Engineer: The target is the sporulation protein YabP from a Bacillota bacterium, possibly just one domain of it.
Target sequence: MRGGNSDHNLTVVNREQVVVSGVAAVASFDDQEIVLETELGSLTIRGEELHIKQLDLDSGRFAVDGLVNALIYSGRTGRQASRGRSRGGFLDRLLR
The binder is a nanobody of 114 residues, numbered straight along the chain.
Starting design: QVQLVETGGGLVQPGGSLRLSCTASGFTFSTDYPTWYRQAPGKQRELVAVINPGTGTPNYTDSVRGRFTISRDNTKNMVYLQMNSLKPEDTAVYYCNVINNGSWGQGTQVTVSS

The two are predicted to dock like this:
């Protein structure tokens, strides 16, 4: 994402609405599964009768209504974690 | 280059109907997610409808659900938006696109007023 902060937020309201920021692209979309690309990895939204509420890739915003069954991140992380270490020089992290 | 041409807009009374058409060059709608957006004066461009190119399943924003229908004709590389039960708040410039493309056509003006 070009243009400063790559803030990514995920909000789930009542398991019936998902609002996402920091979206770079939509990899796939149907009424049971949506895959979004973010700088923090792919986000998969699984559900039933997912109805799009907003899609604005210029601002990186996405919103969908419907029954939410799962929210799954995959791919690389932009942050250091026990499995996806990334802090300055990630090689330094791996070497301990 | 990708070029998008929207046609079919016009002036219509509340409750009326219009059918918008979209032609594209530089890509095909059969492999991308066709979309319609609209932009009213002073507002941000907002999504109206999207269709899954594989399943043909459409999805609509709440403000138009039940009133608008997105469809396509892959043999002509065209996308359509049938707009029924038009309301003054539907007044906007309408744009077609595909879900990840960042280039826009000139759009077609739809004006709903009595």
């Amino acid at each position: 994402m070009r243009g400063g902060n790559s803030d990514h937020n995920l909000t789930v309201v009542n398991r019936e609405q998902v609002v996402v920021s920091g979206v770079a692209a939509v990899a796939s979309f149907d009424d049971q599964e949506i895959v979004l690309e973010t700088e923090l990895g792919s986000l998969t939204i699984r559900g039933e009768e997912l109805h799009i509420k907003q899609l604005d890739l210029d601002s990186g915003r996405f919103a969908v209504d419907g029954l939410v069954n799962a929210l799954i991140y995959s791919g690389r992380t932009g942050r250091q974690a026990s499995r996806g270490r990334s802090r300055g020089g990630f090689l330094d992290r791996l070497l301990r | 280059q990708v070029q998008l041409v929207e046609t079919g807009g016009g002036l219509v009374q509340p409750g009326g109907s219009l059918r918008l058409s979209c032609t594209a060059s530089g890509f095909t709608f059969s492999t991308d997610y066709p979309t319609w957006y609209r932009q009213a004066p002073g507002k941000q461009r907002e999504l109206v409808a999207v269709i899954n190119p594989g399943t043909g399943t459409p999805n609509y924003t709440d403000s138009v659900r039940g009133r608008f229908t997105i469809s396509r004709d892959n043999t002509k590389n065209m996308v359509y938006l049938q707009m029924n039960s038009l309301k003054p708040e539907d007044t906007a410039v309408y744009y077609c696109n595909v879900i990840n493309n960042g280039s826009w056509g000139q759009g077609t003006q739809v004006t709903v007023s009595s």
Where on the target does it sit?

Analyst: Mostly on exposed strands. One stretch runs from Ala25 to Asp30, another covers His51 to Lys53 and Leu55, and Asp65 lies on a strand too. Asp31, Leu50 and Leu57 are in loops. So the surface is largely greasy, with strand backbone available for hydrogen bonds and a few charged residues around it.

Engineer: And which binder residues meet it at the start?

Analyst: Tyr33 in CDR1; Val50, Asn52 and Asn59 in CDR2; Ile99 and Asn100 in CDR3. From the framework, Leu47 rests on target Ile52 and Leu55, Arg65 meets target His51, and Asp62 sits near target Asp65, a like charge. All of this, structures and binding outcomes alike, is computed; nothing here has been measured at the bench.

Engineer: Start with CDR1. I'm worried Y33W might wreck binding. Should I be?

Analyst: Yes, binding is predicted to worsen, and by a wide margin. Tyr33 lies against target Ser28 and Phe29, and its side chain hydrogen-bonds to the backbone of Phe29. With Trp33 the model finds no placement it trusts, so there are no new contacts to compare. Trp is aromatic but bulkier, and probably doesn't fit where Tyr did. The starting design remains the working design.

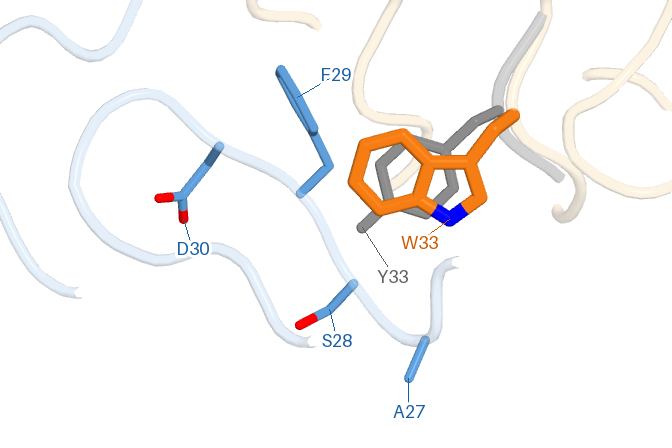
Close-up of Y33W, laid onto the earlier design's pose, with the old side chain in gray, the new one in orange and target residues Ala27, Ser28, Phe29 and Asp30 in blue. Only one of the repeated predictions is pictured each time, with dashes for its possible hydrogen bonds; the discussion ignores those that don't recur across predictions.

Engineer: Is Y33F a neutral change as far as binding goes?

Analyst: No, it's predicted to be detrimental, though less severely than Trp. Phe keeps the ring and drops only the hydroxyl, so it can't make Tyr33's side-chain hydrogen bond to the backbone of target Phe29. That loss is the likely reason, but the pose is again unreliable, so the remaining contacts can't be read. The working design is unchanged.

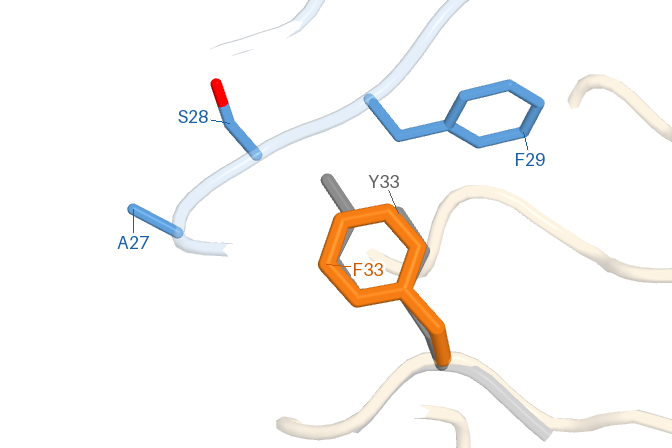
Close-up of Y33F, with target residues Ala27, Ser28 and Phe29.

Engineer: Now a pair, one mutation in CDR1 and one in CDR3. Would you expect D32E + N101G to loosen this binder's hold on the target?

Analyst: No, the hold is predicted to tighten. The contacts don't say why. Neither position touches the target reliably, before or after, and the one recorded difference is a loss: the binder's Arg65 gives up its hydrogen bond to target His51. Glu keeps the negative charge of Asp on a longer side chain, while Gly removes the Asn side chain altogether. Since the two arrive together, neither can be given the credit. Both go into the working design.

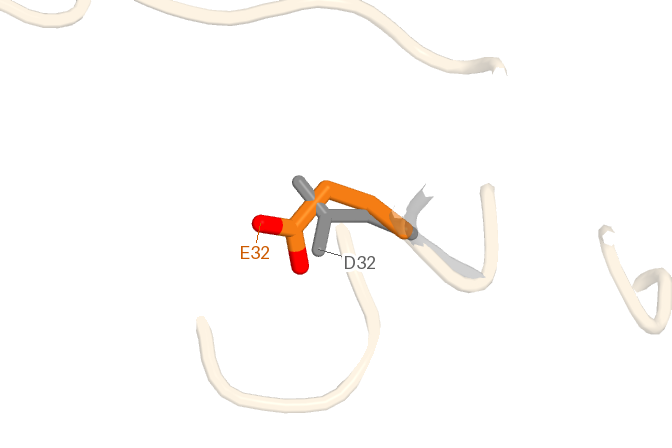
Close-up of D32E, where no target residue is close enough to be drawn.

Engineer: Does the binder bind the target better with N59E + N100Q, in CDR2 and CDR3?

Analyst: No, far worse, according to the model. Asn59 sits against target Phe29, His51 and Ile52, and its side chain hydrogen-bonds to the backbone of Leu50 and Ile52. Asn100 rests on target Ala25 and Leu57 and bonds to the backbone of Val26. With both replaced, the predicted pose can't be relied on. Glu brings a negative charge and Gln a longer side chain; either might disturb a close fit, and the pair doesn't show which matters more. Neither is kept.

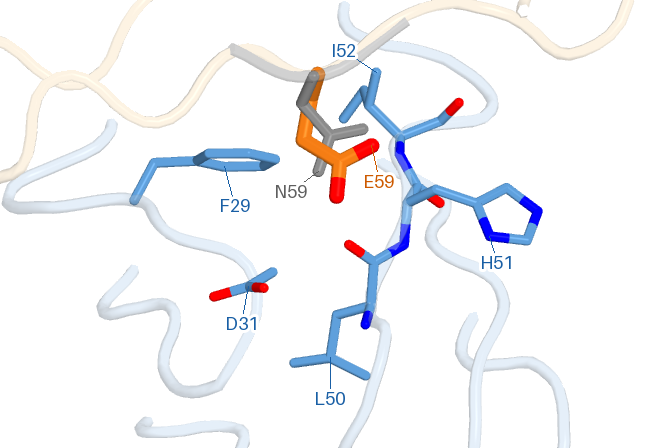
Close-up of N59E, laid onto the earlier design's pose, with target residues Phe29, Asp31, Leu50, His51 and Ile52.

Engineer: What happens to binding when the binder carries N52L, also in CDR2?

Analyst: Binding probably deteriorates. Asn52 uses its side chain to hydrogen-bond to the backbone of target Phe29. Leu52 can't do that; it lies against Phe29 and Asp30 instead. The likely reading is that greasy contact, part of it with a charged residue, doesn't repay the lost hydrogen bond. The working design stays as it was.

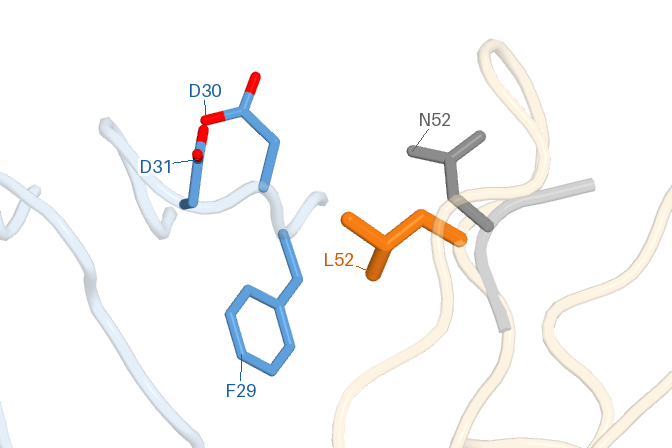
Close-up of N52L, with the old binder laid onto the new pose and target residues Phe29, Asp30 and Asp31.

Engineer: I'm worried N52Q + I99V might wreck binding. Should I be?

Analyst: Yes, a large loss is predicted. Gln52 is still polar but longer than Asn, and Val99 is still greasy but smaller than Ile. The old Asn52 bonds to the backbone of target Phe29, and the old Ile99 nestles against target Val26 and Leu55. No dependable pose comes back for the double mutant. A change of size at either place could be to blame, and the pair can't be untangled. Neither mutation is carried forward.

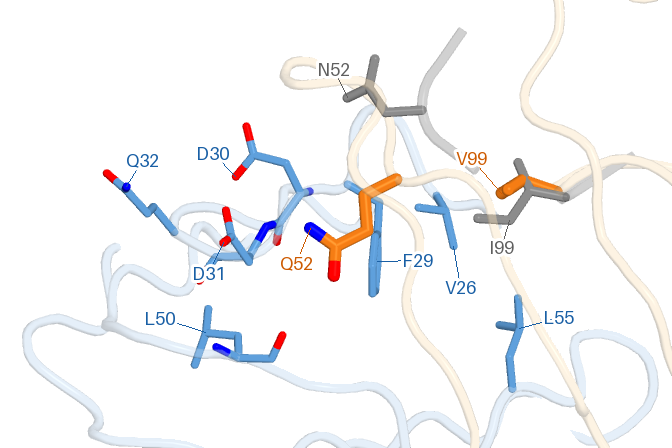
Close-up of I99V and N52Q, laid onto the earlier design's pose, with target residues including Val26, Phe29, Asp30, Asp31 and Leu55.

Engineer: Is Y33V + N100I a neutral change as far as binding goes?

Analyst: No, it's predicted to be strongly detrimental. Both old residues use their side chains to hydrogen-bond to target backbone, Tyr33 at Phe29 and Asn100 at Val26. Val and Ile have no polar group in the side chain, so both bonds become impossible, which probably explains much of the loss. The share owed to each is unknown, and the pose is too uncertain to show what replaces them. The working design holds.

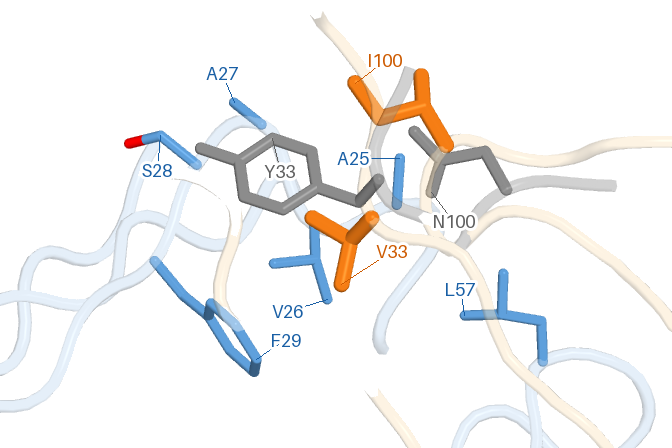
Close-up of N100I and Y33V, with target residues Ala25, Val26, Ala27, Ser28, Phe29 and Leu57.

Engineer: Would you expect Y33F + P34N to loosen the hold?

Analyst: No, the hold is predicted to stay about the same. Phe33 still lies against target Ser28 and Phe29, without Tyr's hydrogen bond. Position 34 has no lasting contact with the target as Pro or as Asn. Y33F alone was predicted to be worse, but that was on the starting design. Here the background differs and P34N comes along, so what makes up the difference is unclear. With no gain, the pair is left out.

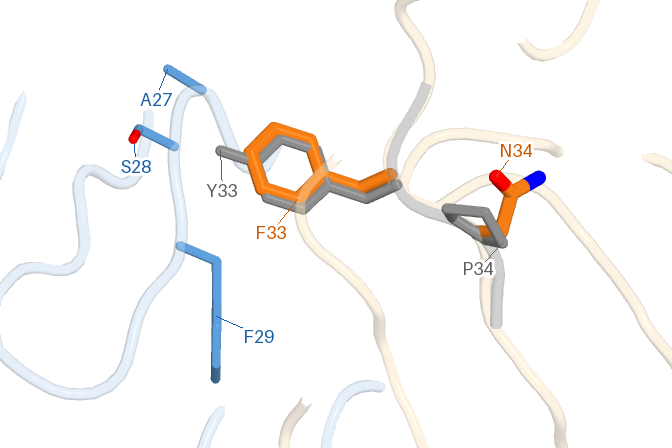
Close-up of Y33F and P34N, with target residues Ala27, Ser28 and Phe29.

Engineer: Does the binder bind the target better with Y33I + N59S?

Analyst: No, much worse, by prediction. Ile33 keeps only a marginal contact with target Phe29. Ser59 bonds to His51 and still reaches the backbone of Ile52, but it loses the bond to the backbone of Leu50 and the contact with Phe29. The whole pose shifts: the binder's Asn52 now leans on Phe29, while Asn100 leaves Leu57. Ser is smaller than Asn and Ile lacks Tyr's ring and hydroxyl, so both probably give up useful contact, in proportions the pair can't reveal. The working design is kept.

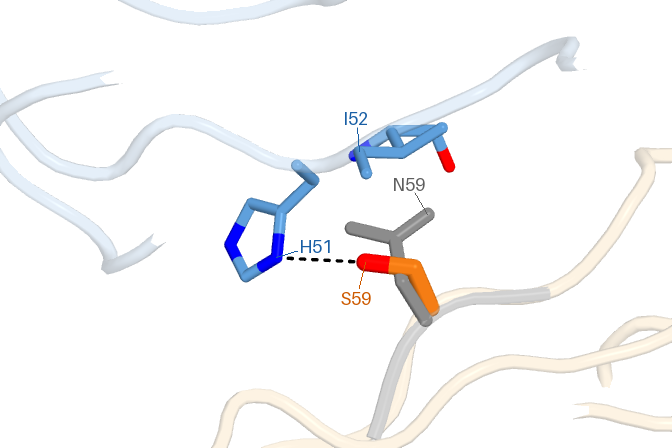
Close-up of N59S, with the old binder laid onto the new pose and target residues His51 and Ile52.

Engineer: What happens to binding when the binder carries V50L, in CDR2?

Analyst: Binding probably improves. Val50 touches only target Phe29; Leu50 touches Phe29 and Ile52 as well. Leu is the larger of two greasy side chains, and the extra contact with a greasy neighbor is the likely source of the gain. This is a single mutation, so the predicted benefit belongs to it. The working design now carries D32E, N101G and V50L.

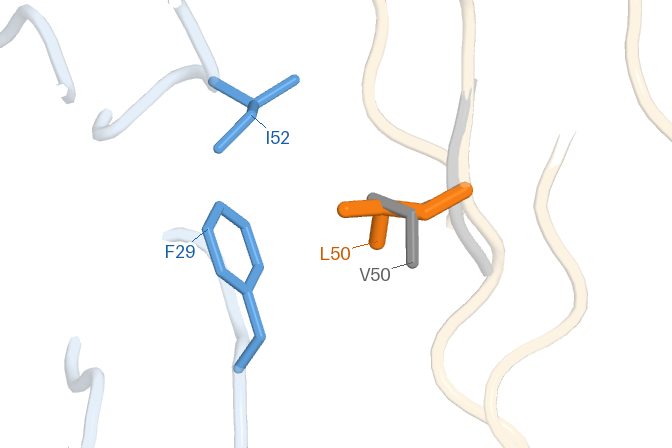
Close-up of V50L, with target residues Phe29 and Ile52.

Engineer: I'm worried Y33I + N100Q might wreck binding. Should I be?

Analyst: Yes, binding is predicted to fall sharply. Tyr33 holds its usual place against target Ser28 and Phe29, and Asn100 touches Ala25, Val26 and Leu57 while bonding to the backbone of Val26. Ile can't replace Tyr's hydrogen bond, and Gln, though polar, is longer than Asn. Those are plausible causes, but the two mutations are joined and the modelled pose is not trustworthy. Nothing is carried forward.

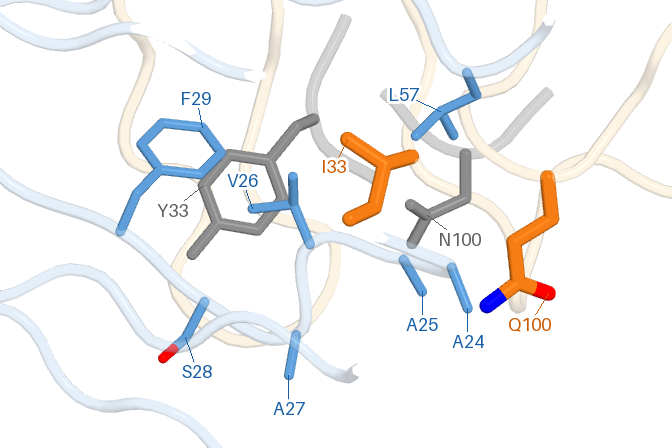
Close-up of N100Q and Y33I, with target residues including Ala25, Val26, Ser28, Phe29 and Leu57.

Engineer: Is Y33M a neutral change as far as binding goes?

Analyst: No, it's predicted to be detrimental, by a plain rather than a large margin. Met33 still lies against target Ser28 and Phe29, so the greasy contact survives. What goes is the side-chain hydrogen bond to the backbone of Phe29, along with the aromatic ring. Losing one or both is the likely cost. The working design is unchanged.

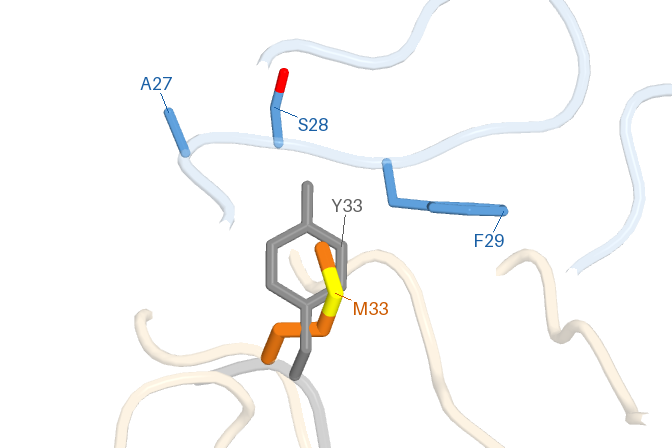
Close-up of Y33M, with target residues Ala27, Ser28 and Phe29.

Engineer: Would you expect I99L, in CDR3, to loosen the hold?

Analyst: Yes, it's predicted to loosen it badly. Yet the contacts look the same: Ile99 and Leu99 both sit against target Val26 and Leu55. The two side chains have the same number of atoms and are equally greasy, but they branch differently, so shape may matter here. That is only a guess, as the listed contacts don't explain the drop. Ile99 stays.

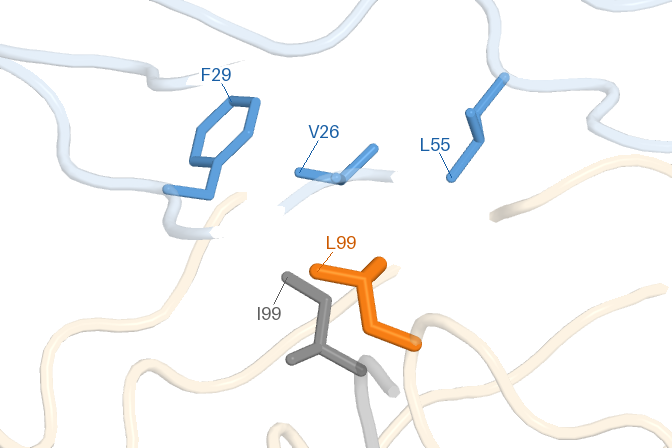
Close-up of I99L, with target residues Val26, Phe29 and Leu55.

Engineer: Does the binder bind the target better with T57N, at the edge of CDR2's contacts?

Analyst: Yes, better, the model predicts. Thr57 makes no dependable contact with the target, whereas Asn57 hydrogen-bonds to target Asp30. A polar side chain that can bond to a charged residue is a sensible match, and probably accounts for the gain. The working design now carries D32E, N101G, V50L and T57N.

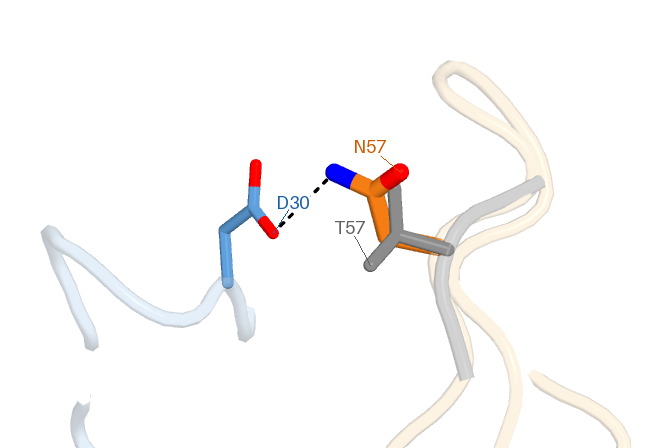
Close-up of T57N, with target residue Asp30.

Engineer: What happens to binding when the binder carries G102S, in CDR3?

Analyst: Binding probably stays level. Neither Gly102 nor Ser102 has a lasting contact with the target, which fits a small mutation having little effect. It offers no gain, so Gly102 remains.

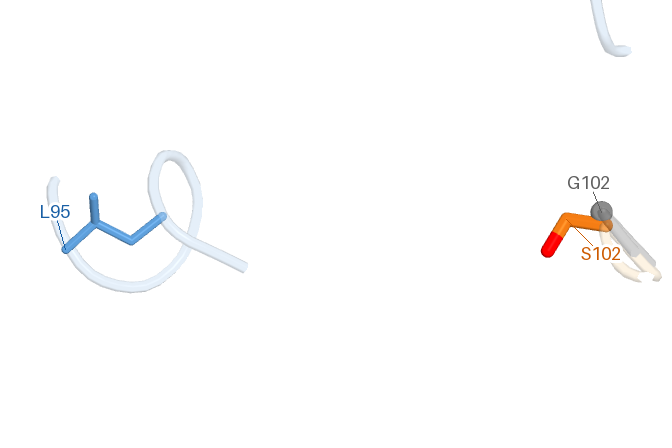
Close-up of G102S, with target residue Leu95.

Engineer: I'm worried N100L might wreck binding. Should I be?

Analyst: Yes, a large drop is predicted. Here position 100 changes alone. Asn100 touches target Ala25 and Leu57, and its side chain bonds to the backbone of Val26. Leu is similar in size but can't form that bond, so lost polarity is the likely problem. The model gives no reliable pose for Leu100, so its own contacts are unknown. Asn100 stays.

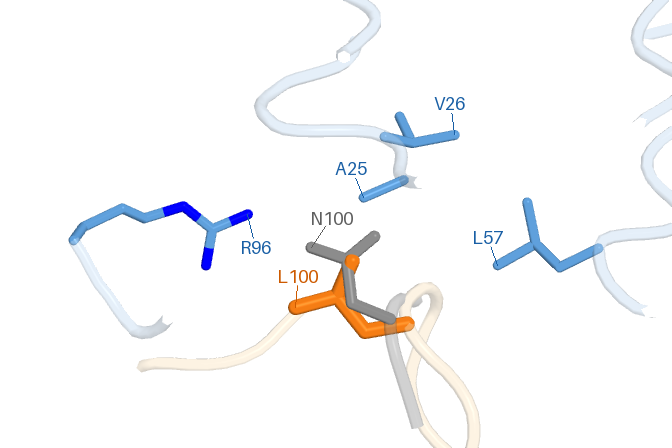
Close-up of N100L, with target residues Ala25, Val26, Leu57 and Arg96.

Engineer: Is N59V a neutral change as far as binding goes?

Analyst: No, it's predicted to be highly detrimental. Val59 still lies against target Phe29, His51 and Ile52, and adds Asp30. But both side-chain hydrogen bonds, to the backbone of Leu50 and Ile52, are gone. Other contacts go too: Tyr37's bond to the backbone of Leu55, Asn57's bond to Asp30, and Thr61's contact with Lys53. Greasy contact apparently can't stand in for Asn's polar group. Asn59 is retained.

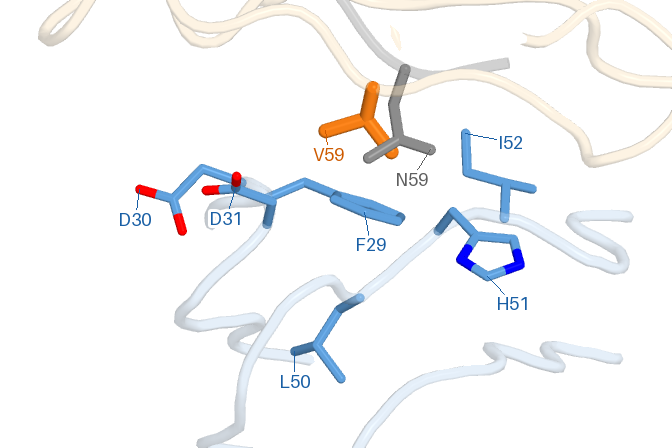
Close-up of N59V, with target residues Phe29, Asp30, Asp31, Leu50, His51 and Ile52.

Engineer: I99L again, now that the working design has Asn57. Would you expect it to loosen the hold?

Analyst: Yes, again by a large predicted margin. Leu99 keeps the contacts with target Val26 and Leu55. This time there are differences elsewhere: the binder's Asp62 gains a hydrogen bond to His51, while Tyr37 loses its bond to the backbone of Leu55 and Asn59 loses contact with Ile52. Those losses may contribute, though they weren't seen the first time. Ile99 stays.

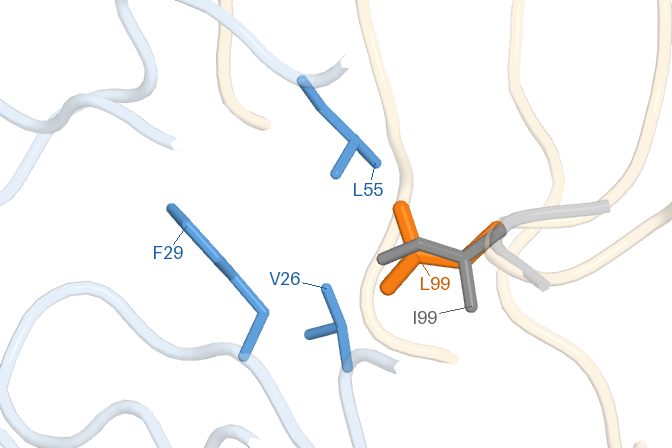
Close-up of I99L in the design carrying Asn57, with target residues Val26, Phe29 and Leu55.

Engineer: Does the binder bind the target better with Y33V + N59K?

Analyst: No, far worse, on the model's prediction. Val33 can't make Tyr's hydrogen bond to the backbone of target Phe29, and Lys59 puts a longer, positively charged side chain where Asn59 bonded to the backbone of Leu50 and Ile52. Either could do harm; together they leave no pose worth trusting, and no way to divide the blame. The working design is unchanged.

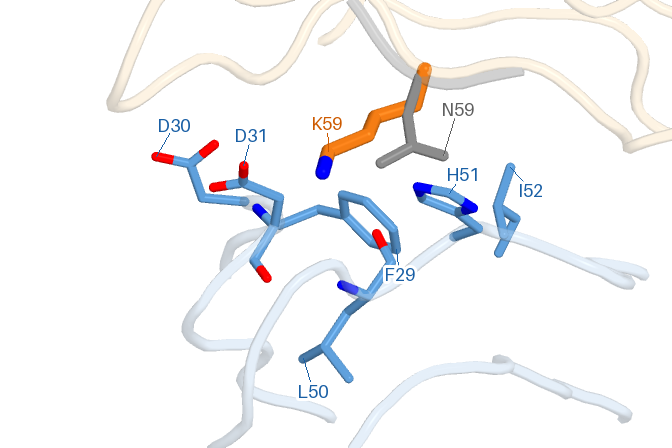
Close-up of N59K, laid onto the earlier design's pose, with target residues including Phe29, Asp30, Leu50, His51 and Ile52.

Engineer: So which design comes out on top?

Analyst: The one reached with T57N, carrying D32E, N101G, V50L and T57N. It is predicted to bind far better than the starting design, and its modelled interface is a confident one.
Final design: QVQLVETGGGLVQPGGSLRLSCTASGFTFSTEYPTWYRQAPGKQRELVALINPGTGNPNYTDSVRGRFTISRDNTKNMVYLQMNSLKPEDTAVYYCNVINGGSWGQGTQVTVSS

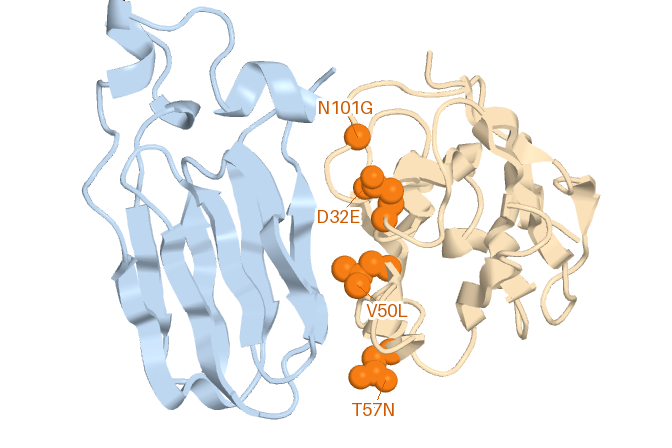
The whole final complex, with the target in pale blue, the binder in pale orange and the side chains that differ from the start as orange spheres.

Engineer: What does this target want from a binder, then?

Analyst: The predictions favor polar side chains of the right size facing the strand backbone, with greasy ones filling in between. Asn59 is the clearest case: Val alone is far worse, and Glu, Ser and Lys all appear in pairs that fail badly. Asn100 is similar. Leu alone costs a lot, and the pairs containing Gln or Ile do no better. At position 52, Asn beats Leu, while Gln was seen only alongside I99V.

Engineer: And Tyr33?

Analyst: Keep it. An aromatic ring with a hydroxyl suits target Ser28 and Phe29. Trp, Phe and Met are each predicted to be worse alone, and the pairs with Val or Ile are far worse. The one softer result is Y33F with P34N, which comes out level, so the hydroxyl's worth may depend on its surroundings.

Engineer: Where does greasy bulk help?

Analyst: At position 50, where Leu spans target Phe29 and Ile52, and at position 99, where Ile faces Val26 and Leu55. Ile99 should be left alone, since Leu fails there twice for reasons the contacts don't settle. Leu47 also contributes greasy contact, but was never varied.

Engineer: And the edges?

Analyst: Asn57 offers a hydrogen bond to target Asp30, a useful addition at the rim. D32E + N101G helps as a pair, for no visible reason. What to avoid is trading a backbone-bonding Asn for a greasy side chain, and assuming that a near-identical residue will do the same job. The binder's Asp62 still sits near target Asp65, and whether changing it would help is untested.